# Fitting a nanobody to a mixed polar and hydrophobic surface

A surface that mixes carboxylates with aromatic and aliphatic side chains poses a chemical problem: a binder must cover the greasy parts without leaving buried charges unpaired. The target here, a gamma-butyrobetaine hydroxylase-like N-terminal domain-containing protein from Opitutae, presented such a surface.

Target sequence: MKTYAEPRPLGSSEFVPIRFVRYLDEEDVFEVEFDTRETYRVMHEAIRRANGLTGRAEVDSVWIDAELHAGFLVRYRDGEWADCAWDFVRESPGA

Starting nanobody: QVQLVESGGGLVQAGGSLRLSCAASGLTSGIVGMGWFRQAPGKEREFVAAIYRRGSTRYADSVKGRFTISRDNSKNTQYLQMNSLKPEDTAVYYCAARVPSRDRERGFEYYWGQGTQVTVSS

All structures and binding effects described here were computed, and none was measured. Numbering is sequential along each chain, not an antibody scheme. Each step altered the template, the best design up to that point. Residues belong to the binder unless marked as the target's.

## Step 1: Arg53Leu/Arg54Met/Arg98Lys/Asp103Lys

In CDR2, Arg53 paired with target Glu80 and lay against Trp81, while Arg54 hydrogen-bonded to the target's Asn51 backbone. In CDR3, Arg98 paired with target Asp65, and Asp103 grazed target Arg75. Predicted affinity stayed about level, and the template was kept. The variant could not be placed reliably, leaving the result unexplained.

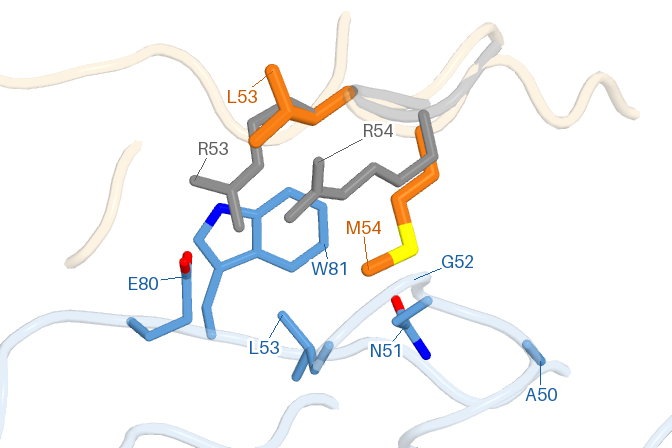
Arg53Leu and Arg54Met overlaid on the earlier pose near target Asn51, Glu80 and Trp81, with old side chains gray, new ones orange and target residues blue. Here and below, any dashes link polar atoms that lie close in one sampled model; the description keeps to bonds found in a majority of the models.

## Step 2: Gly35Pro/Tyr52Gly

Gly35 in CDR1 brushed target Leu68, and Tyr52 in CDR2 rested against target His69 and Asp83. The pair was a predicted loss. No dependable pose emerged, though proline might have strained the backbone or glycine left a gap.

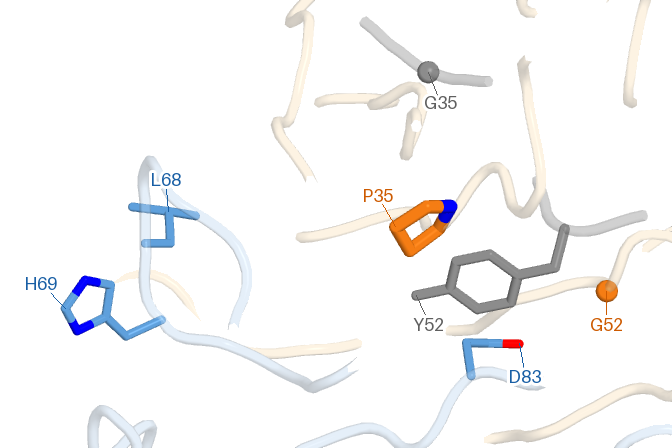
Gly35Pro and Tyr52Gly with target Leu68, His69 and Asp83.

## Step 3: Arg54Ser

Arg54 lay along target Asn51 and Gly52. This lone swap was computed to be favorable and became the template. The binder shifted: Ser54 sat against target Ala50 and Asn51, and the backbones of residues 53 and 54 hydrogen-bonded to target Asp83. The shorter side chain probably let CDR2 settle closer.

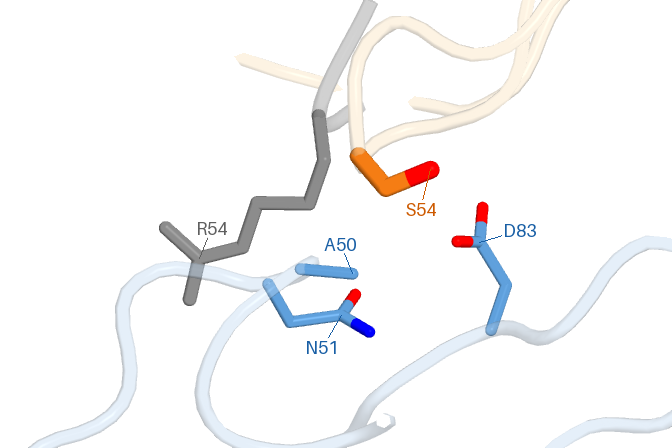
Arg54Ser near target Ala50, Asn51 and Asp83, with the old binder overlaid on the new pose.

## Step 4: Tyr52Phe/Ser101Gln

Tyr52 now covered target Asp83, Cys84 and Ala85, and the Ser101 backbone bonded to target Arg75. The calculation disfavored the pair. With the pose uncertain, neither the missing hydroxyl nor the longer glutamine could be blamed.

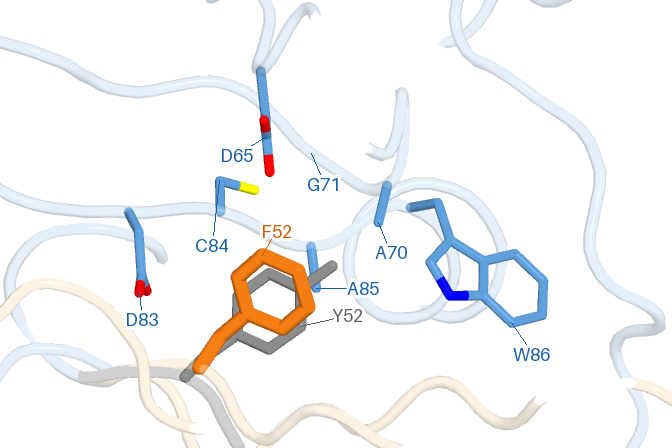
Tyr52Phe among target Asp65, Asp83, Cys84 and Ala85.

## Step 5: Tyr52Asp/Arg58Asn

Tyr52 lay on that same strand, and Arg58 in CDR2 leaned on target Trp86. Predicted affinity fell sharply. No pose was trustworthy, but adding a carboxylate and removing a cation plausibly suited this acidic surface poorly.

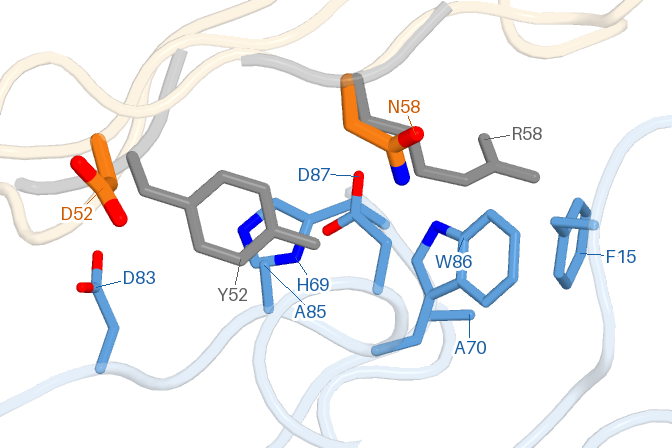
Tyr52Asp and Arg58Asn overlaid on the earlier pose near target Asp83, Ala85, Trp86 and Asp87.

## Step 6: Met34Gly/Phe108Tyr

Met34 in CDR1 skimmed target Leu68, while Phe108 in CDR3 nestled among target Trp63, Leu73 and Trp81. The calculation was indifferent, so the template stood. Gly34 made no lasting contact, and Tyr108 hydrogen-bonded to the target's Phe72 backbone. Losing the bond from Ser54 to target Asp83 may have offset that.

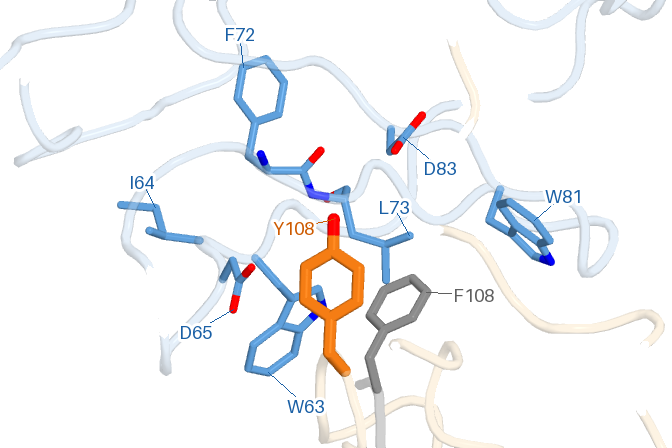
Phe108Tyr with target Trp63, Phe72, Leu73 and Trp81.

## Step 7: Gly33Phe/Ser54Arg

Gly33 in CDR1 scarcely reached target Leu68 and Trp81, and Ser54 adjoined target Ala50 and Asn51. A large predicted gain made this the template. In a shifted pose, Phe33 covered target Asp65 and Leu68, and Arg54 bonded to the target's Ala50 backbone. Since serine had earlier outperformed arginine, the ring filling empty space was the likelier cause, although it was not tested alone.

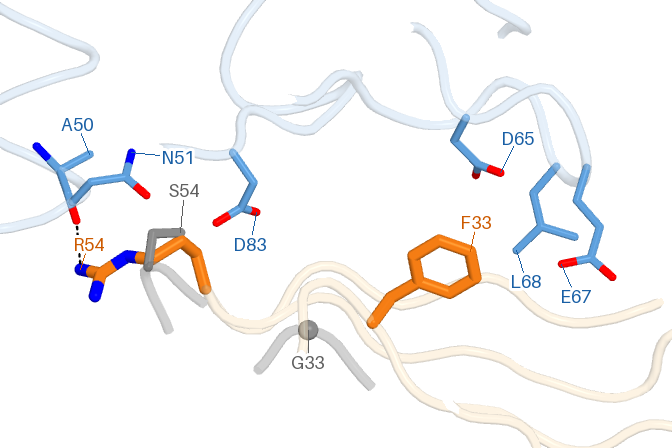
Gly33Phe and Ser54Arg with target Ala50, Asp65 and Leu68.

## Step 8: Gly30Arg/Tyr52Ser/Arg98Ala/Glu105Asp

Gly30 and Glu105 grazed target Trp81 and Trp63, respectively. Tyr52 bonded to target Asp65 and covered Ala70, Gly71 and Ala85, while Arg98 paired with target Glu67. The variant was expected to be a much stronger binder, and all four swaps were carried forward.

The new side chains made only marginal contact. However, Phe33 moved onto target Ala70 and Gly71, and framework Arg45 took over the salt bridge to target Glu67. Shrinking residue 52 may have made room for Phe33, though no swap was isolated.

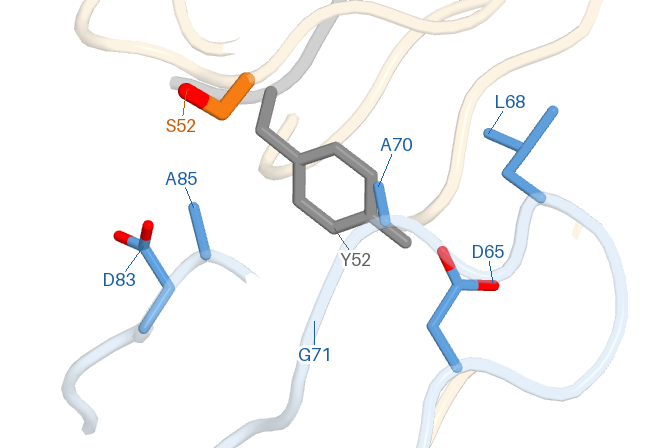
Tyr52Ser beside target Asp65, Ala70, Gly71 and Ala85.

## Step 9: Arg30Ile/Arg54Thr/Ala98Asp/Arg106Trp

Arg30 and Ala98 lightly touched target Trp81 and Leu68, respectively. Arg54 engaged target Ala50 and Asp83, and the Arg106 backbone bonded to target Arg75. The set was computed to be unfavorable. Ile30 met target Trp81 and Trp106 kept the backbone bond, but Thr54 lost contact. Asp98 sat near target Asp65, suggesting charge repulsion.

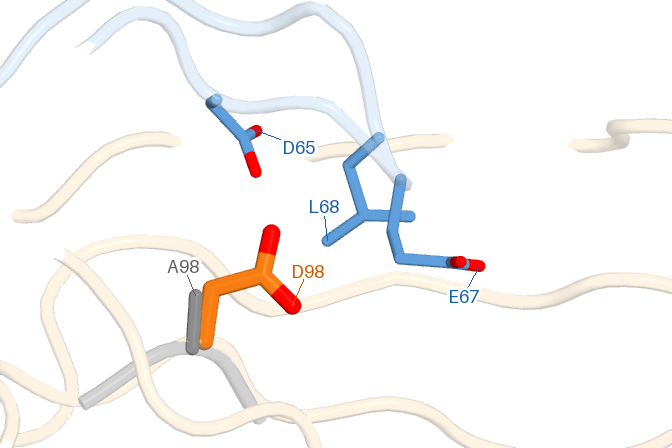
Ala98Asp near target Asp65, Glu67 and Leu68.

## Step 10: Phe33Ser/Arg54Gly

Phe33 covered target Asp65, Ala70 and Gly71, and Arg54 formed a salt bridge with target Asp83. The predicted loss was large. Gly54 made no sustained contact, and Ser33 offered only a hydrogen bond to target Asp65, probably a poor substitute for a buried ring.

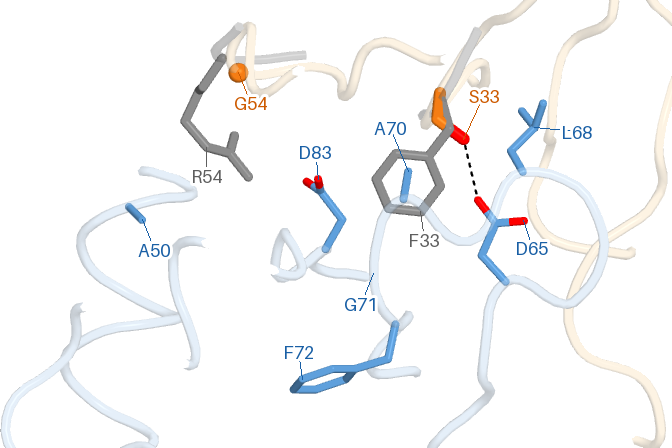
Phe33Ser and Arg54Gly with target Ala50, Asp65, Ala70, Gly71 and Asp83.

## Step 11: Phe33Ser/Arg58Asn/Asp105Asn/Arg106Lys

Phe33 occupied the same patch, while Arg58 contacted target Phe15 and His69 and bonded to the Leu68 backbone. Asp105 skimmed target Trp63, and Arg106 held target Arg75 through its backbone. Predicted affinity fell. Residues 105 and 106 kept their contacts, Asn58 lost target His69, and Ser33 again bonded to target Asp65. The missing ring was a likely contributor.

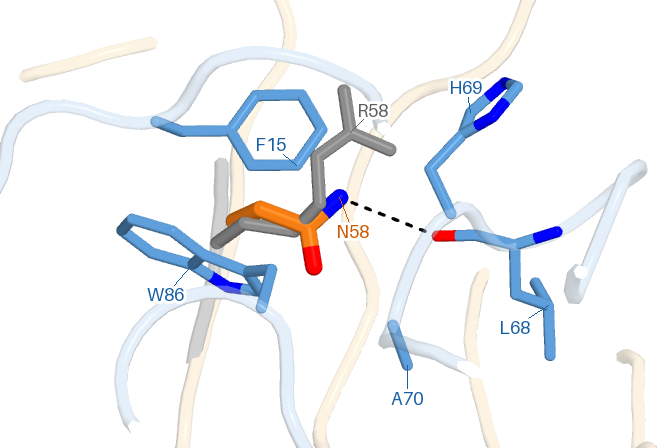
Arg58Asn beside target Phe15, Leu68 and His69.

## Step 12: Arg53Tyr/Ser101Thr

Arg53 lay against target Trp81 and paired with Asp83, and the Ser101 backbone bonded to target Arg75. The calculation strongly disfavored this variant. Thr101 kept its bond, but Tyr53 made only a backbone bond to target Asp83. Arginine's ability to touch an aromatic ring while pairing with a carboxylate probably mattered in this pose.

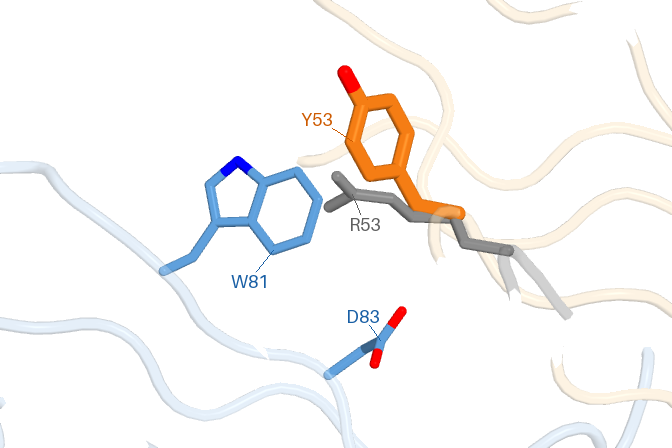
Arg53Tyr with target Trp81 and Asp83.

## Step 13: Arg54Ile/Arg58His

Arg54 engaged target Ala50 and Asp83, and Arg58 spanned target Phe15, Leu68 and His69. Predicted binding hardly changed, and the template remained. Ile54 lost contact, while His58 touched target Phe15 and Trp86 and bonded to the Leu68 and His69 backbone. Either histidine compensated or the Arg54 salt bridge was worth little.

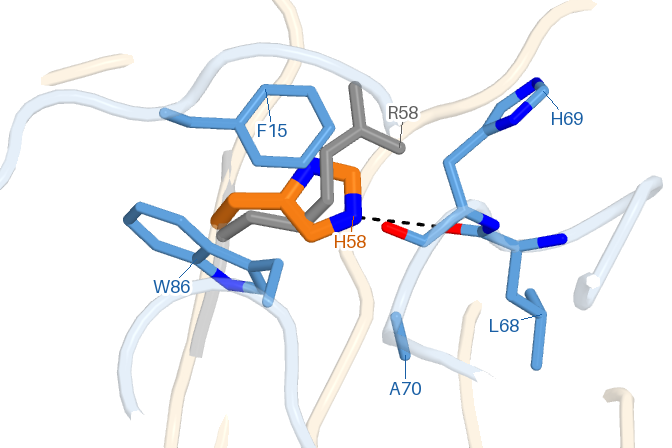
Arg58His with target Phe15, Leu68, His69 and Trp86.

## Step 14: Val32Trp/Ser56Met/Arg58Val/Tyr110Asn

Val32 rested on target Trp81 and Asp83, and Ser56 bonded to target Asp87. Arg58 and Tyr110 hydrogen-bonded to the backbone of the target's Ala66–His69 loop. A far weaker binder was expected from these swaps. The pose shifted and those loop bonds vanished, although Trp32 and Met56 made broad new contacts. Trp32 took over target Ala70 and Gly71, apparently displacing Phe33.

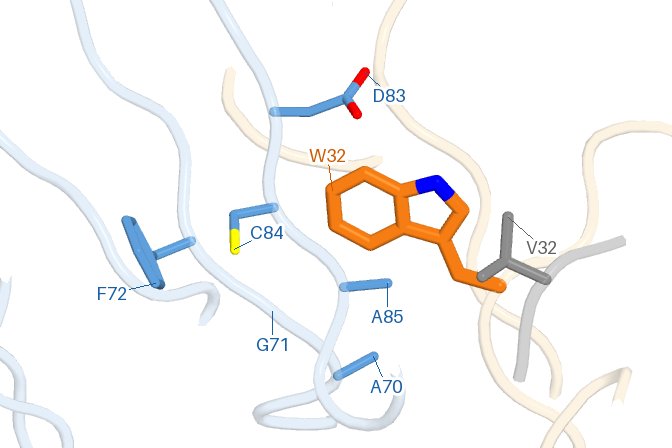
Val32Trp near target Ala70, Gly71 and Asp83, with the old binder overlaid on the new pose.

## Step 15: Met34Phe/Arg58Ala/Arg104His/Gly107Arg

Met34 brushed target Leu68, and Arg58 bonded to that residue's backbone. Arg104 paired with target Asp60, and the Gly107 backbone bonded to target Arg75. This combination was computed to be highly unfavorable. Phe34 made no lasting contact, Ala58 retained only target Phe15, His104 lay against target Arg75, and Arg107 grazed target Trp63. The lost polar anchors probably added up.

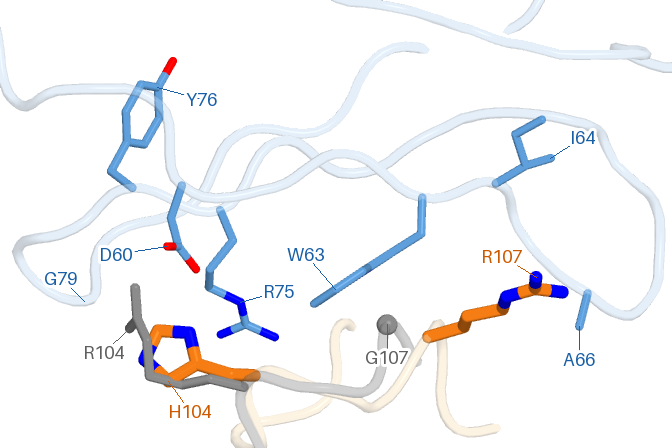
Arg104His and Gly107Arg near target Asp60, Trp63 and Arg75.

## Step 16: Ser101Asp

Ser101 bonded to target Arg75 through its backbone. The swap was computed to be neutral and was not adopted. Asp101 kept that bond and formed no salt bridge, suggesting that the main chain did the work.

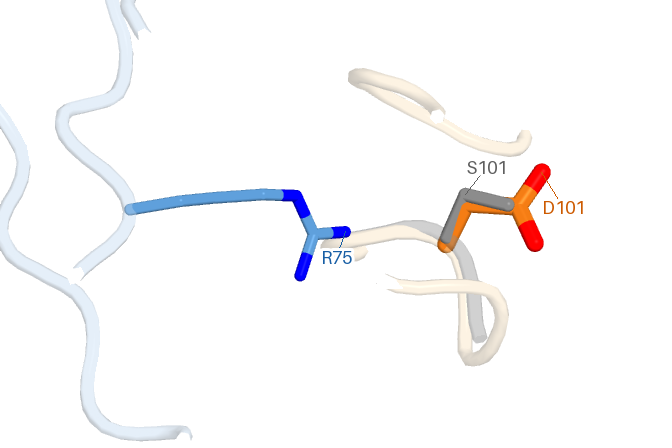
Ser101Asp beside target Arg75.

## Step 17: Arg30Leu/Phe33Asp/Gly35Ser/Gly107Ile

Arg30 and Gly35 lay at the fringes of target Trp81 and Leu68, respectively. Phe33 covered target Asp65, Ala70 and Gly71, and Gly107 bonded to target Arg75. Predicted affinity dropped steeply. The pose was unresolved, but replacing the ring with a carboxylate beside target Asp65 was a plausible cause.

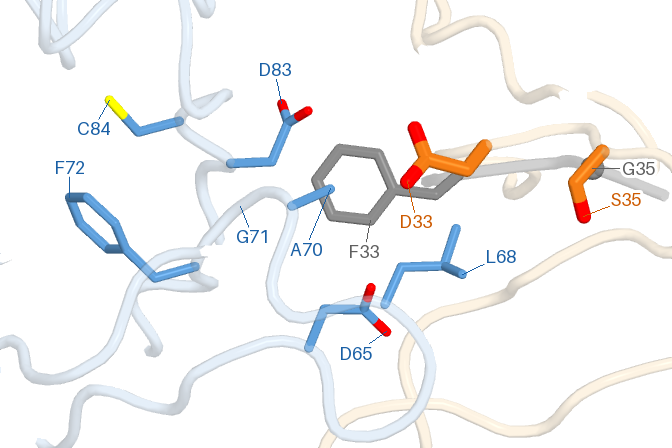
Phe33Asp and Gly35Ser near target Asp65, Leu68, Ala70 and Gly71.

## What this target wants from a binder

The best design came from step 8, with a confidently modelled interface and predicted binding far above the start. It carried Gly30Arg/Gly33Phe/Tyr52Ser/Arg98Ala/Glu105Asp, with residue 54 back at arginine.

Final nanobody: QVQLVESGGGLVQAGGSLRLSCAASGLTSRIVFMGWFRQAPGKEREFVAAISRRGSTRYADSVKGRFTISRDNSKNTQYLQMNSLKPEDTAVYYCAAAVPSRDRDRGFEYYWGQGTQVTVSS

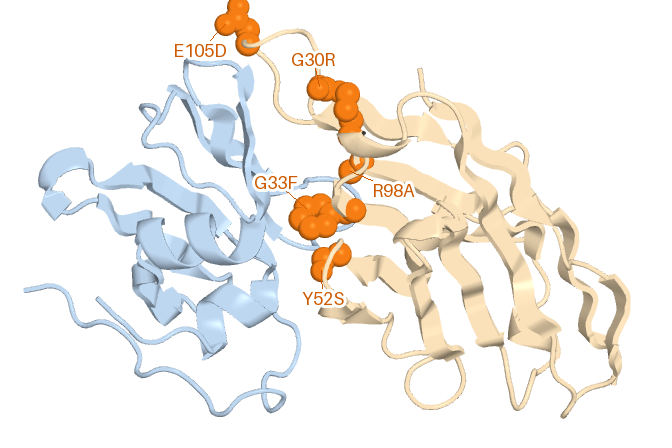
The final complex, with the target pale blue, the binder pale orange and side chains differing from the start as orange spheres.

The predictions favored an aromatic ring at 33 over target Asp65, Ala70 and Gly71, flanked by compact residues at 32 and 52. Arginine suited 53, between target Trp81 and Asp83, and arginine or histidine suited 58, against the target's Leu68–His69 backbone. Position 54 was more permissive and depended on context.

The modelled interface also used Phe37 and Phe47 against target Leu68, an aromatic at 108 against target Leu73, and Tyr110 against target Asp65–Glu67. Arg45 and Arg104 paired with target Glu67 and Asp60, while the backbones of 101, 106 and 107 held target Arg75.

The calculation disfavored variants that removed the ring at 33, added bulk at 32 or 107, or put carboxylates at 33, 52 or 98, near the target's own acids. These swaps always came with others, so their individual costs remained inferences.